# Substitutions in a minibinder against a sigma-70 region 4 protein

The target is an RNA polymerase sigma-70 region 4 domain-containing protein from Bacillota, or possibly one domain of it. Its binding site is mostly helical, with adjoining loops.

Target sequence: MKTFSMIREDLKNIRYYYSRQKEMTNSARIVGESTILKTIEAYNAAICQASPKLYELYVCMYVENKTQEAAAEEFGYAREHITRLNKQLLRFLQNHLTA

Starting 86-residue minibinder: SSAFEAGLSPEERKELRQQRMEVGIANYLSNRLKRMKAKGASREKMEAWLDRFLKTYAILLGPENADVAERVAKSGKEVLEEVLAQ

Computed backbone of the complex, before any changes:
């Protein structure tokens, strides 16, 4: 079972991948792309089982690369609520990612 | 799982979970769109938000689940019109 620290590292790498892809308009390759794509596939499979709220948070924070302040505005929540919701996302991922 | 689900094949259980997830998404979209309307969002703003949600969902599902993405998109657009009519 992955720790929160390992999951945070994966999410950081996923966020970076999507930010690089957003800046590229064609099929330019990213170094280590096959490894990150496998990680993304595993996370997407888990996220597809999540509540829509956790799913939207994942997209907002890690696919669309928004700040916690921007996510709070998007959801209509206080920033502290986003912090707690992100921890719920980490716990969900910990429980739904395999080995 | 319930006793009802215990009488289902693995494929039938997967389909039931998918249907429940799609209903959950529709309910979530309804609640979010209702909040946007209550805060004075225009139709155009609500449509743009919904289109962004549906586009990113389709990307996450991947091409092998295009039929799911299409059903969710159709349901989401129906929910939008229902919310706007209220």
């Amino acid at each position: 079972m992955k720790t929160f620290s390992m999951i945070r590292e994966d999410l950081k790498n996923i966020r970076y991948y999507y930010s690089r892809q957003k800046e590229m308009t064609n099929s330019a390759r990213i170094v280590g792309e096959s490894t990150i794509l496998k990680t993304i596939e595993a996370y997407n499979a888990a996220i597809c089982q999540a509540s829509p709220k956790l799913y939207e948070l994942y997209v907002c924070m890690y696919v669309e690369n928004k700040t916690q302040e921007a996510a709070a505005e998007e959801f209509g929540y206080a920033r502290e609520h986003i912090t707690r919701l992100n921890k719920q996302l980490l716990r969900f991922l910990q429980n739904h990612l395999t080995a | 799982s319930s006793a009802f689900e215990a009488g289902l094949s693995p494929e039938e259980r997967k389909e039931l979970r998918q249907q429940r997830m799609e209903v959950g998404i529709a309910n979530y979209l309804s609640n979010r769109l209702k909040r946007m309307k209550a805060k004075g969002a225009s139709r155009e703003k609500m449509e743009a938000w919904l289109d962004r949600f549906l586009k990113t969902y389709a990307i996450l599902l991947g091409p092998e689940n295009a039929d799911v993405a299409e059903r969710v998109a159709k349901s989401g657009k129906e929910v939008l019109e229902e919310v706007l009519a209220q």

The site lies between target Asn44 and Tyr77 and faces binder helices 2 and 3. All structures and binding effects here are computed predictions, not measurements. Each candidate carries substitutions in the binder and is compared with the parent sequence, the best design so far.

## The target's glutamates and neighboring surfaces

Which is expected to bind more strongly, p.Arg52Val or the parent sequence?

Prediction: The parent, by far. On binder helix 3, Arg52 forms salt bridges with target Glu64 and Glu74, despite lying near target Lys66. Valine has neither the charge nor the reach, which may explain why the candidate has no reliable pose.

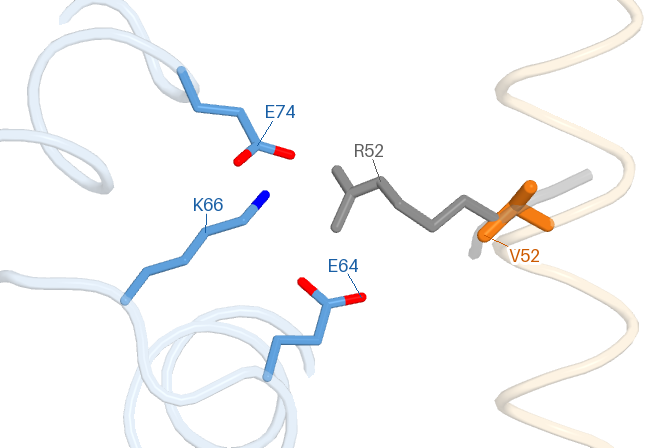
The p.Arg52Val substitution, with the old side chain gray, the new one orange, and target Glu64, Lys66 and Glu74 blue. Throughout, dashed lines are the polar contacts of just the one model drawn; the description keeps to bonds found in a majority of the models.

Does p.Leu60Gly improve, impair or maintain binding?

Prediction: It likely impairs binding severely. Binder Leu60, on helix 3, rests against target Asn44, Tyr55 and Tyr58. With glycine the binding mode is uncertain, plausibly because that packing disappears and the helix loosens.

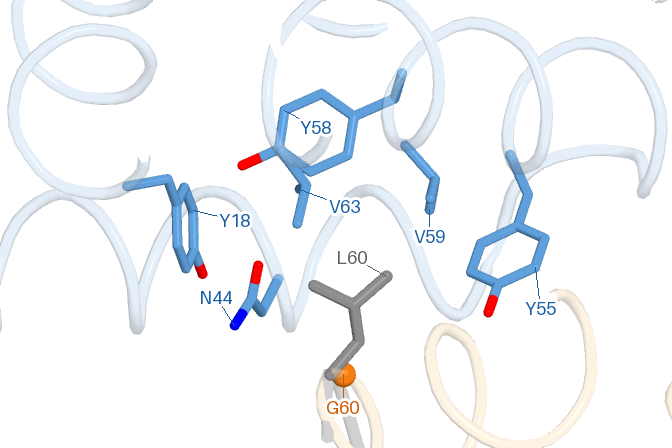
The p.Leu60Gly candidate overlaid on the parent's pose, near target Asn44, Tyr55 and Tyr58.

How does p.Arg32Val fare against the parent sequence?

Prediction: It fares worse. From binder helix 2, Arg32 pairs with target Glu56 and hydrogen-bonds to the backbone of target Glu74. A valine side chain can do neither, and the candidate cannot be placed confidently.

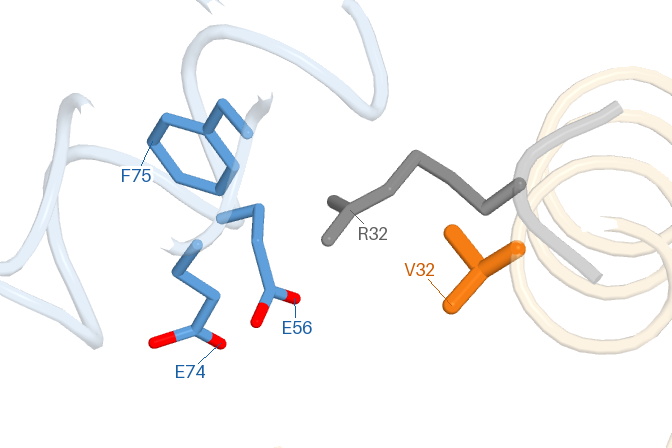
The p.Arg32Val substitution beside target Glu56, Glu74 and Phe75.

Does p.Arg52Tyr make the association less stable?

Prediction: Yes, much less stable, with no dependable pose. Tyrosine is large but neutral, so bulk apparently cannot replace arginine's salt bridges to target Glu64 and Glu74.

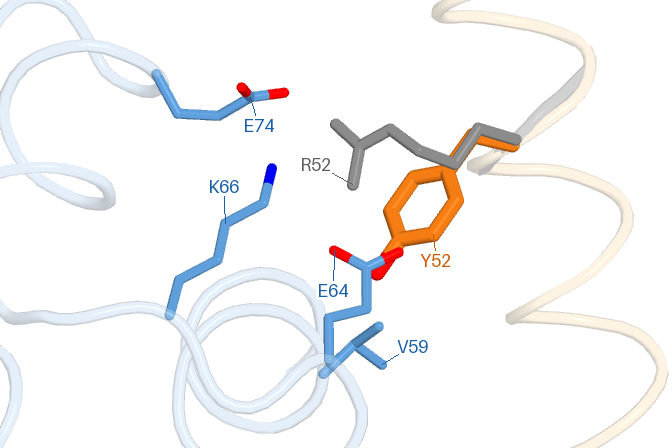
The p.Arg52Tyr candidate overlaid on the parent's pose, near target Val59, Glu64, Lys66 and Glu74.

Do p.Arg35Gln and p.Arg52Met together cost any binding?

Prediction: Yes, a great deal, and the docking is unresolved. Binder Arg35, on helix 2, only grazes target Phe75, Gly76 and Tyr77. Losing the charge of binder Arg52 is the likelier cause, although this pair does not isolate it.

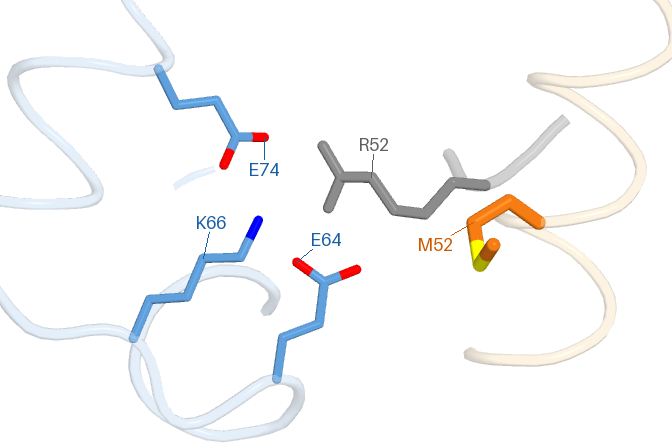
The p.Arg52Met substitution beside target Glu64, Lys66 and Glu74.

Is p.Tyr28Asp likely to gain or lose affinity?

Prediction: It is likely to lose affinity. Binder Tyr28, on helix 2, lies against target Pro52 and Lys53 and hydrogen-bonds to target Glu56. No clear pose emerges with aspartate, which lacks the ring and may repel that glutamate.

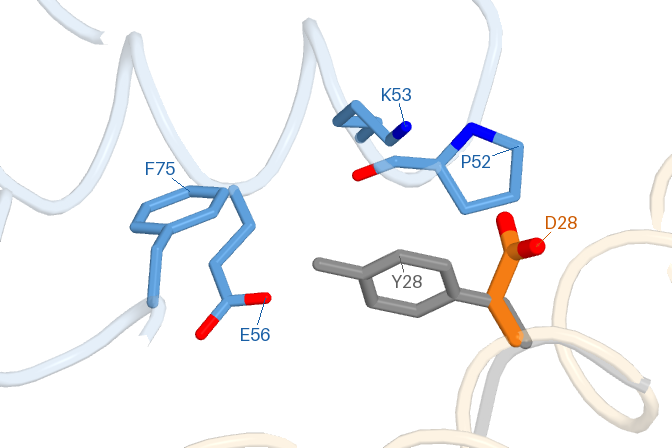
The p.Tyr28Asp candidate overlaid on the parent's pose, near target Pro52, Lys53 and Glu56.

## The target helix from Pro52 to Val63

Which ranks as the stronger binder, p.Thr56Tyr or the parent sequence?

Prediction: The candidate appears far stronger and becomes the parent. On binder helix 3, Thr56 contacts only target Val59, whereas tyrosine also reaches target Val63 and Glu64. The larger side chain probably covers surface that threonine leaves exposed.

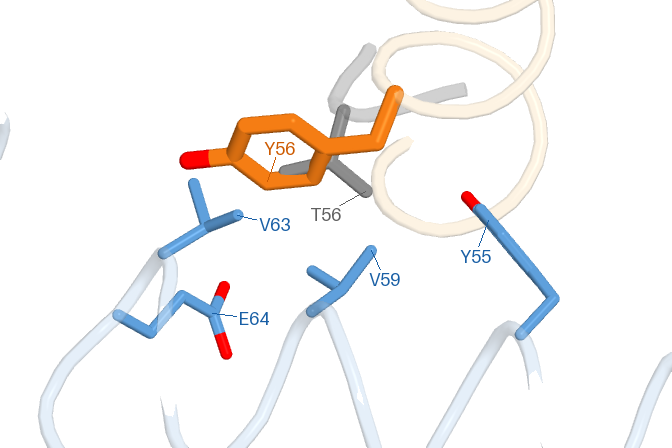
The p.Thr56Tyr substitution beside target Tyr55, Val59, Val63 and Glu64.

Should p.Trp49Tyr improve, impair or maintain binding?

Prediction: It likely improves binding and is carried forward. In the current parent, Trp49 on helix 3 hydrogen-bonds to target Glu56 and Glu74. Tyrosine keeps only the Glu56 bond but also packs against that residue. Binder Arg52 gains a salt bridge to the same glutamate, binder Phe53 leans on it, and binder Met21 meets target Gln49. The smaller ring may allow a closer fit.

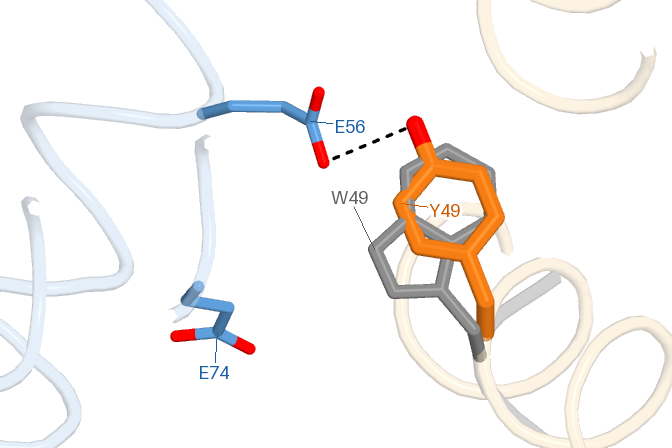
The p.Trp49Tyr substitution beside target Glu56 and Glu74.

How does a candidate with p.Phe53Tyr and p.Tyr57Glu fare?

Prediction: It fares far worse. Both helix 3 positions keep their backbone hydrogen bonds to target Tyr55, but binder residue 57 stops packing against it. Binder residue 53 also loses target Pro52, and binder Met21 loses target Gln49. Trading an aromatic ring for a charge may matter most, but the substitutions are not separated.

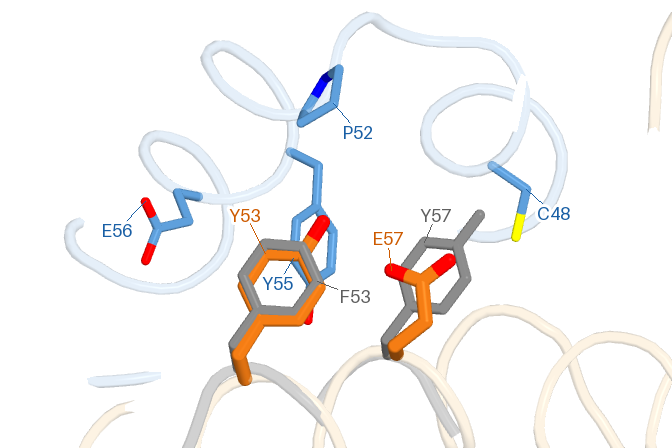
The p.Phe53Tyr and p.Tyr57Glu substitutions beside target Cys48, Pro52, Tyr55 and Glu56.

Does p.Tyr28Glu destabilize the association?

Prediction: Yes, greatly. The parent's ring contacts target Pro52, Lys53 and Glu56, while the candidate has no trustworthy placement. As with aspartate, lost packing and repulsion from target Glu56 are plausible causes.

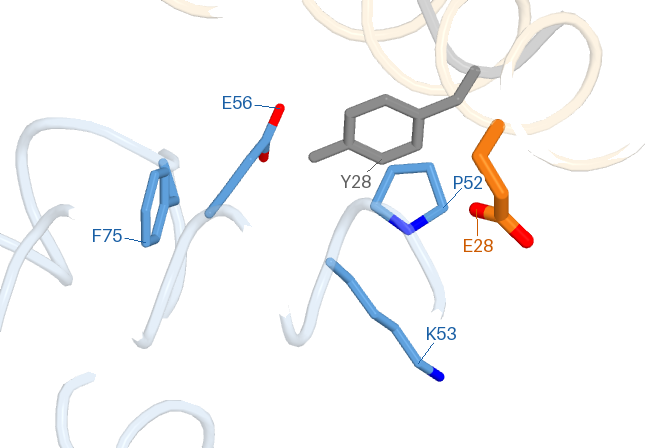
The p.Tyr28Glu substitution beside target Pro52, Lys53, Glu56 and Phe75.

## Binder helix 2 and the target's loops

Is there a binding cost to combining p.Gly24Lys and p.Met36Lys?

Prediction: No, binding improves, and both enter the parent sequence. Binder Met36 has no lasting contact, but Lys36 forms a salt bridge with target Glu74, as binder Arg32 now does too. Binder position 24 only brushes target Pro52 before and after. The new bridges could explain the gain, though replacing glycine may also steady the helix.

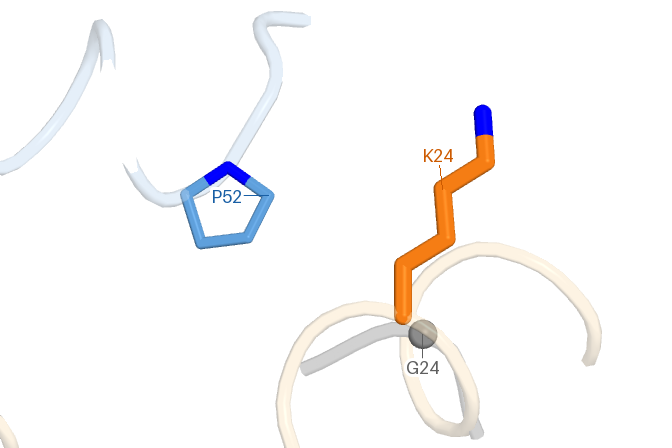
The p.Gly24Lys substitution beside target Pro52.

Would p.Gln18Glu with p.Met21Gln gain or lose affinity?

Prediction: Likely neither, so the parent stays. Binder position 18 makes no steady contact either way. Binder position 21 exchanges packing against target Gln49 for hydrogen bonds to the backbone of target Cys48 and Ala50. Those bonds may merely offset the lost packing and the cost of displacing water.

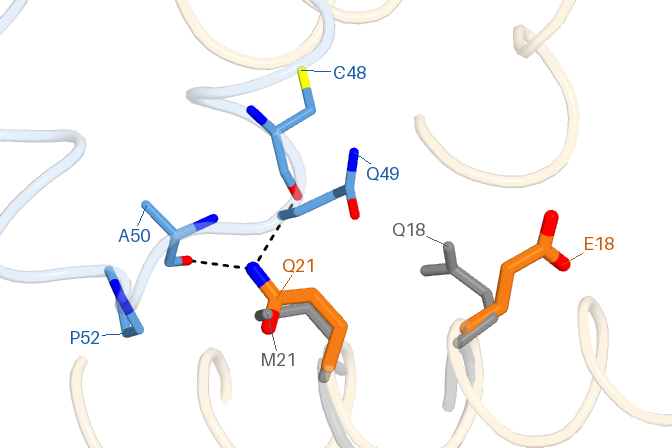
The p.Met21Gln and p.Gln18Glu substitutions, with target Cys48, Gln49, Ala50 and Pro52.

## Around target Tyr55 and Phe75

Which should bind more strongly, p.Phe53Gly or the parent sequence?

Prediction: The parent, by a wide margin. Binder Phe53 sits against target Tyr55 and Glu56. Glycine probably leaves a cavity and weakens helix 3, and no convincing complex emerges.

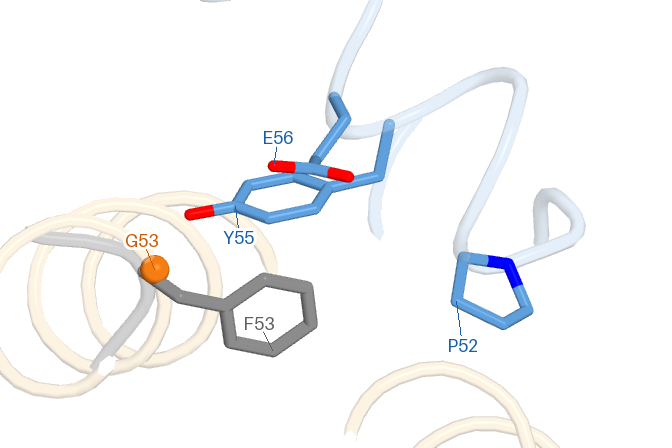
The p.Phe53Gly candidate overlaid on the parent's pose, near target Pro52, Tyr55 and Glu56.

Is binding improved, impaired or maintained by p.Arg32Phe?

Prediction: It is likely impaired. Phenylalanine packs against target Phe75 but gives up arginine's salt bridges to target Glu56 and Glu74, and binder Lys36 loses its bridge too. Together with the valine result, this suggests that nonpolar contact cannot replace the charge here.

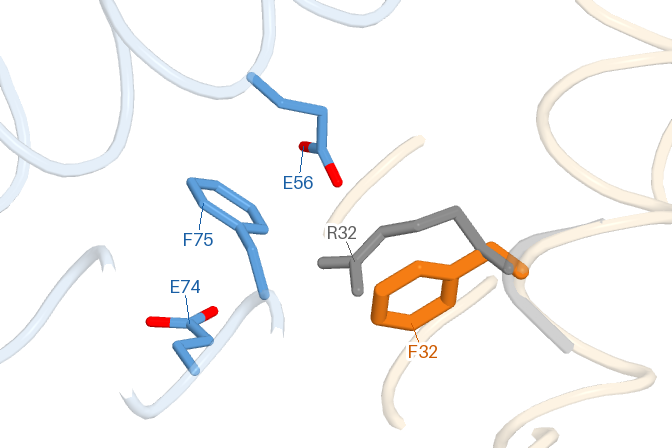
The p.Arg32Phe substitution beside target Glu56, Glu74 and Phe75.

How does p.Lys24Trp with p.Tyr28Ile compare with the parent sequence?

Prediction: It fares much worse, and its pose is uncertain. Isoleucine cannot supply binder Tyr28's hydrogen bond to target Glu56, and tryptophan might crowd target Pro52, which lysine only skims. Either substitution could be responsible.

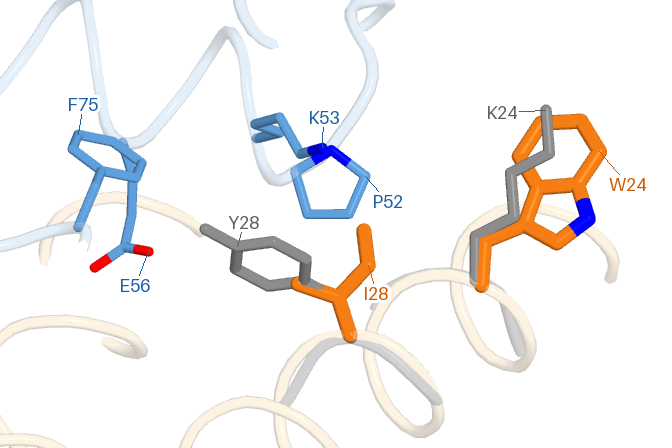
The p.Lys24Trp and p.Tyr28Ile candidate overlaid on the parent's pose, near target Pro52, Lys53 and Glu56.

Does p.Arg35Ser make the complex less stable?

Prediction: No, stability is about the same, and the parent is retained. Serine gives up arginine's glancing contact with target Phe75, Gly76 and Tyr77, which apparently contributes little.

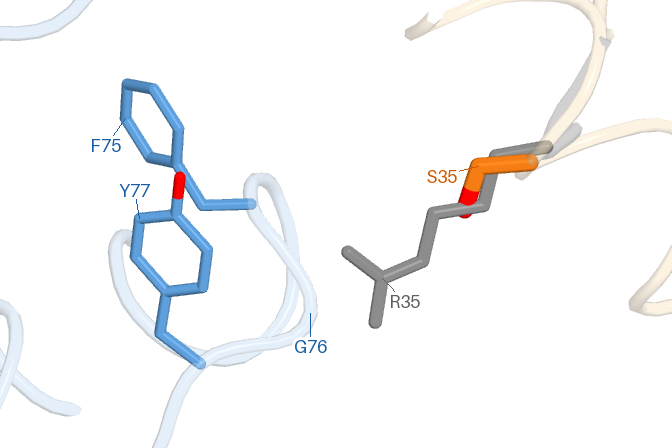
The p.Arg35Ser substitution beside target Phe75, Gly76 and Tyr77.

Do p.Lys39Arg and p.Leu60Trp cost anything in binding?

Prediction: No, binding holds about level, and the parent stays. Binder position 39, on helix 2, hardly reaches target Gly76 either way. Tryptophan keeps leucine's contacts with target Asn44, Ile47 and Tyr55 and adds target Cys48, Tyr58, Val59 and Val63, while binder Tyr56 loses target Glu64. The contacts do not explain why the broader packing brings no gain.

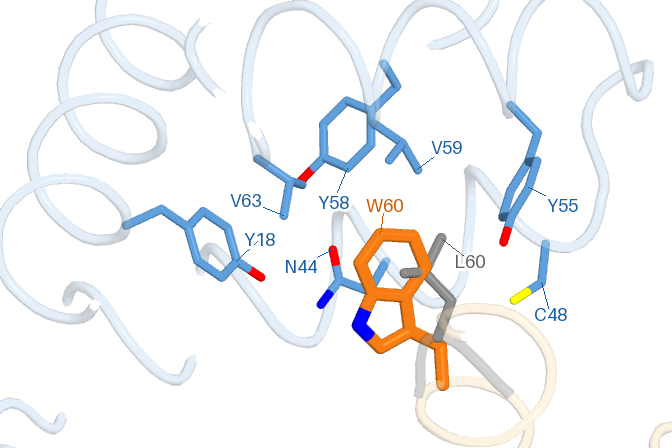
The p.Leu60Trp substitution beside target Asn44, Cys48, Tyr55, Tyr58, Val59 and Val63.

## The whole interface

The best design carries p.Gly24Lys, p.Met36Lys, p.Trp49Tyr and p.Thr56Tyr. Its interface is modeled confidently, and it is predicted to bind far better than the start.

Final sequence: SSAFEAGLSPEERKELRQQRMEVKIANYLSNRLKRKKAKGASREKMEAYLDRFLKYYAILLGPENADVAERVAKSGKEVLEEVLAQ

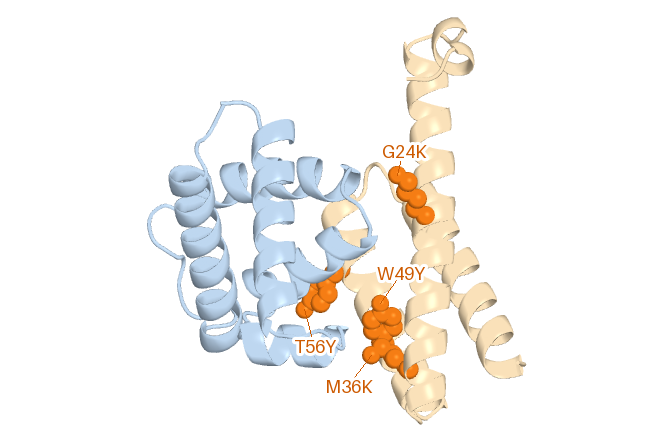
The final complex, with the target pale blue, the binder pale orange and side chains that differ from the start as orange spheres.

The predictions favor long, positive side chains facing target Glu56, Glu64 and Glu74. Binder Arg52 and Arg32 outperform every replacement tried, and Lys36 adds a bridge, although its benefit is seen only together with Lys24.

They also favor aromatic packing along the target helix from Pro52 to Val63: tyrosine at binder positions 28, 49 and 56, phenylalanine at 53, and probably a ring at 57. Binder position 60 appears to need a sizeable hydrophobic side chain, with leucine sufficient. Binder positions 18, 21, 35 and 39 tolerate the substitutions tried.

The binder changes to avoid, on these predictions, are neutral residues at 32 or 52, acidic residues at 28, and glycine at 53 or 60.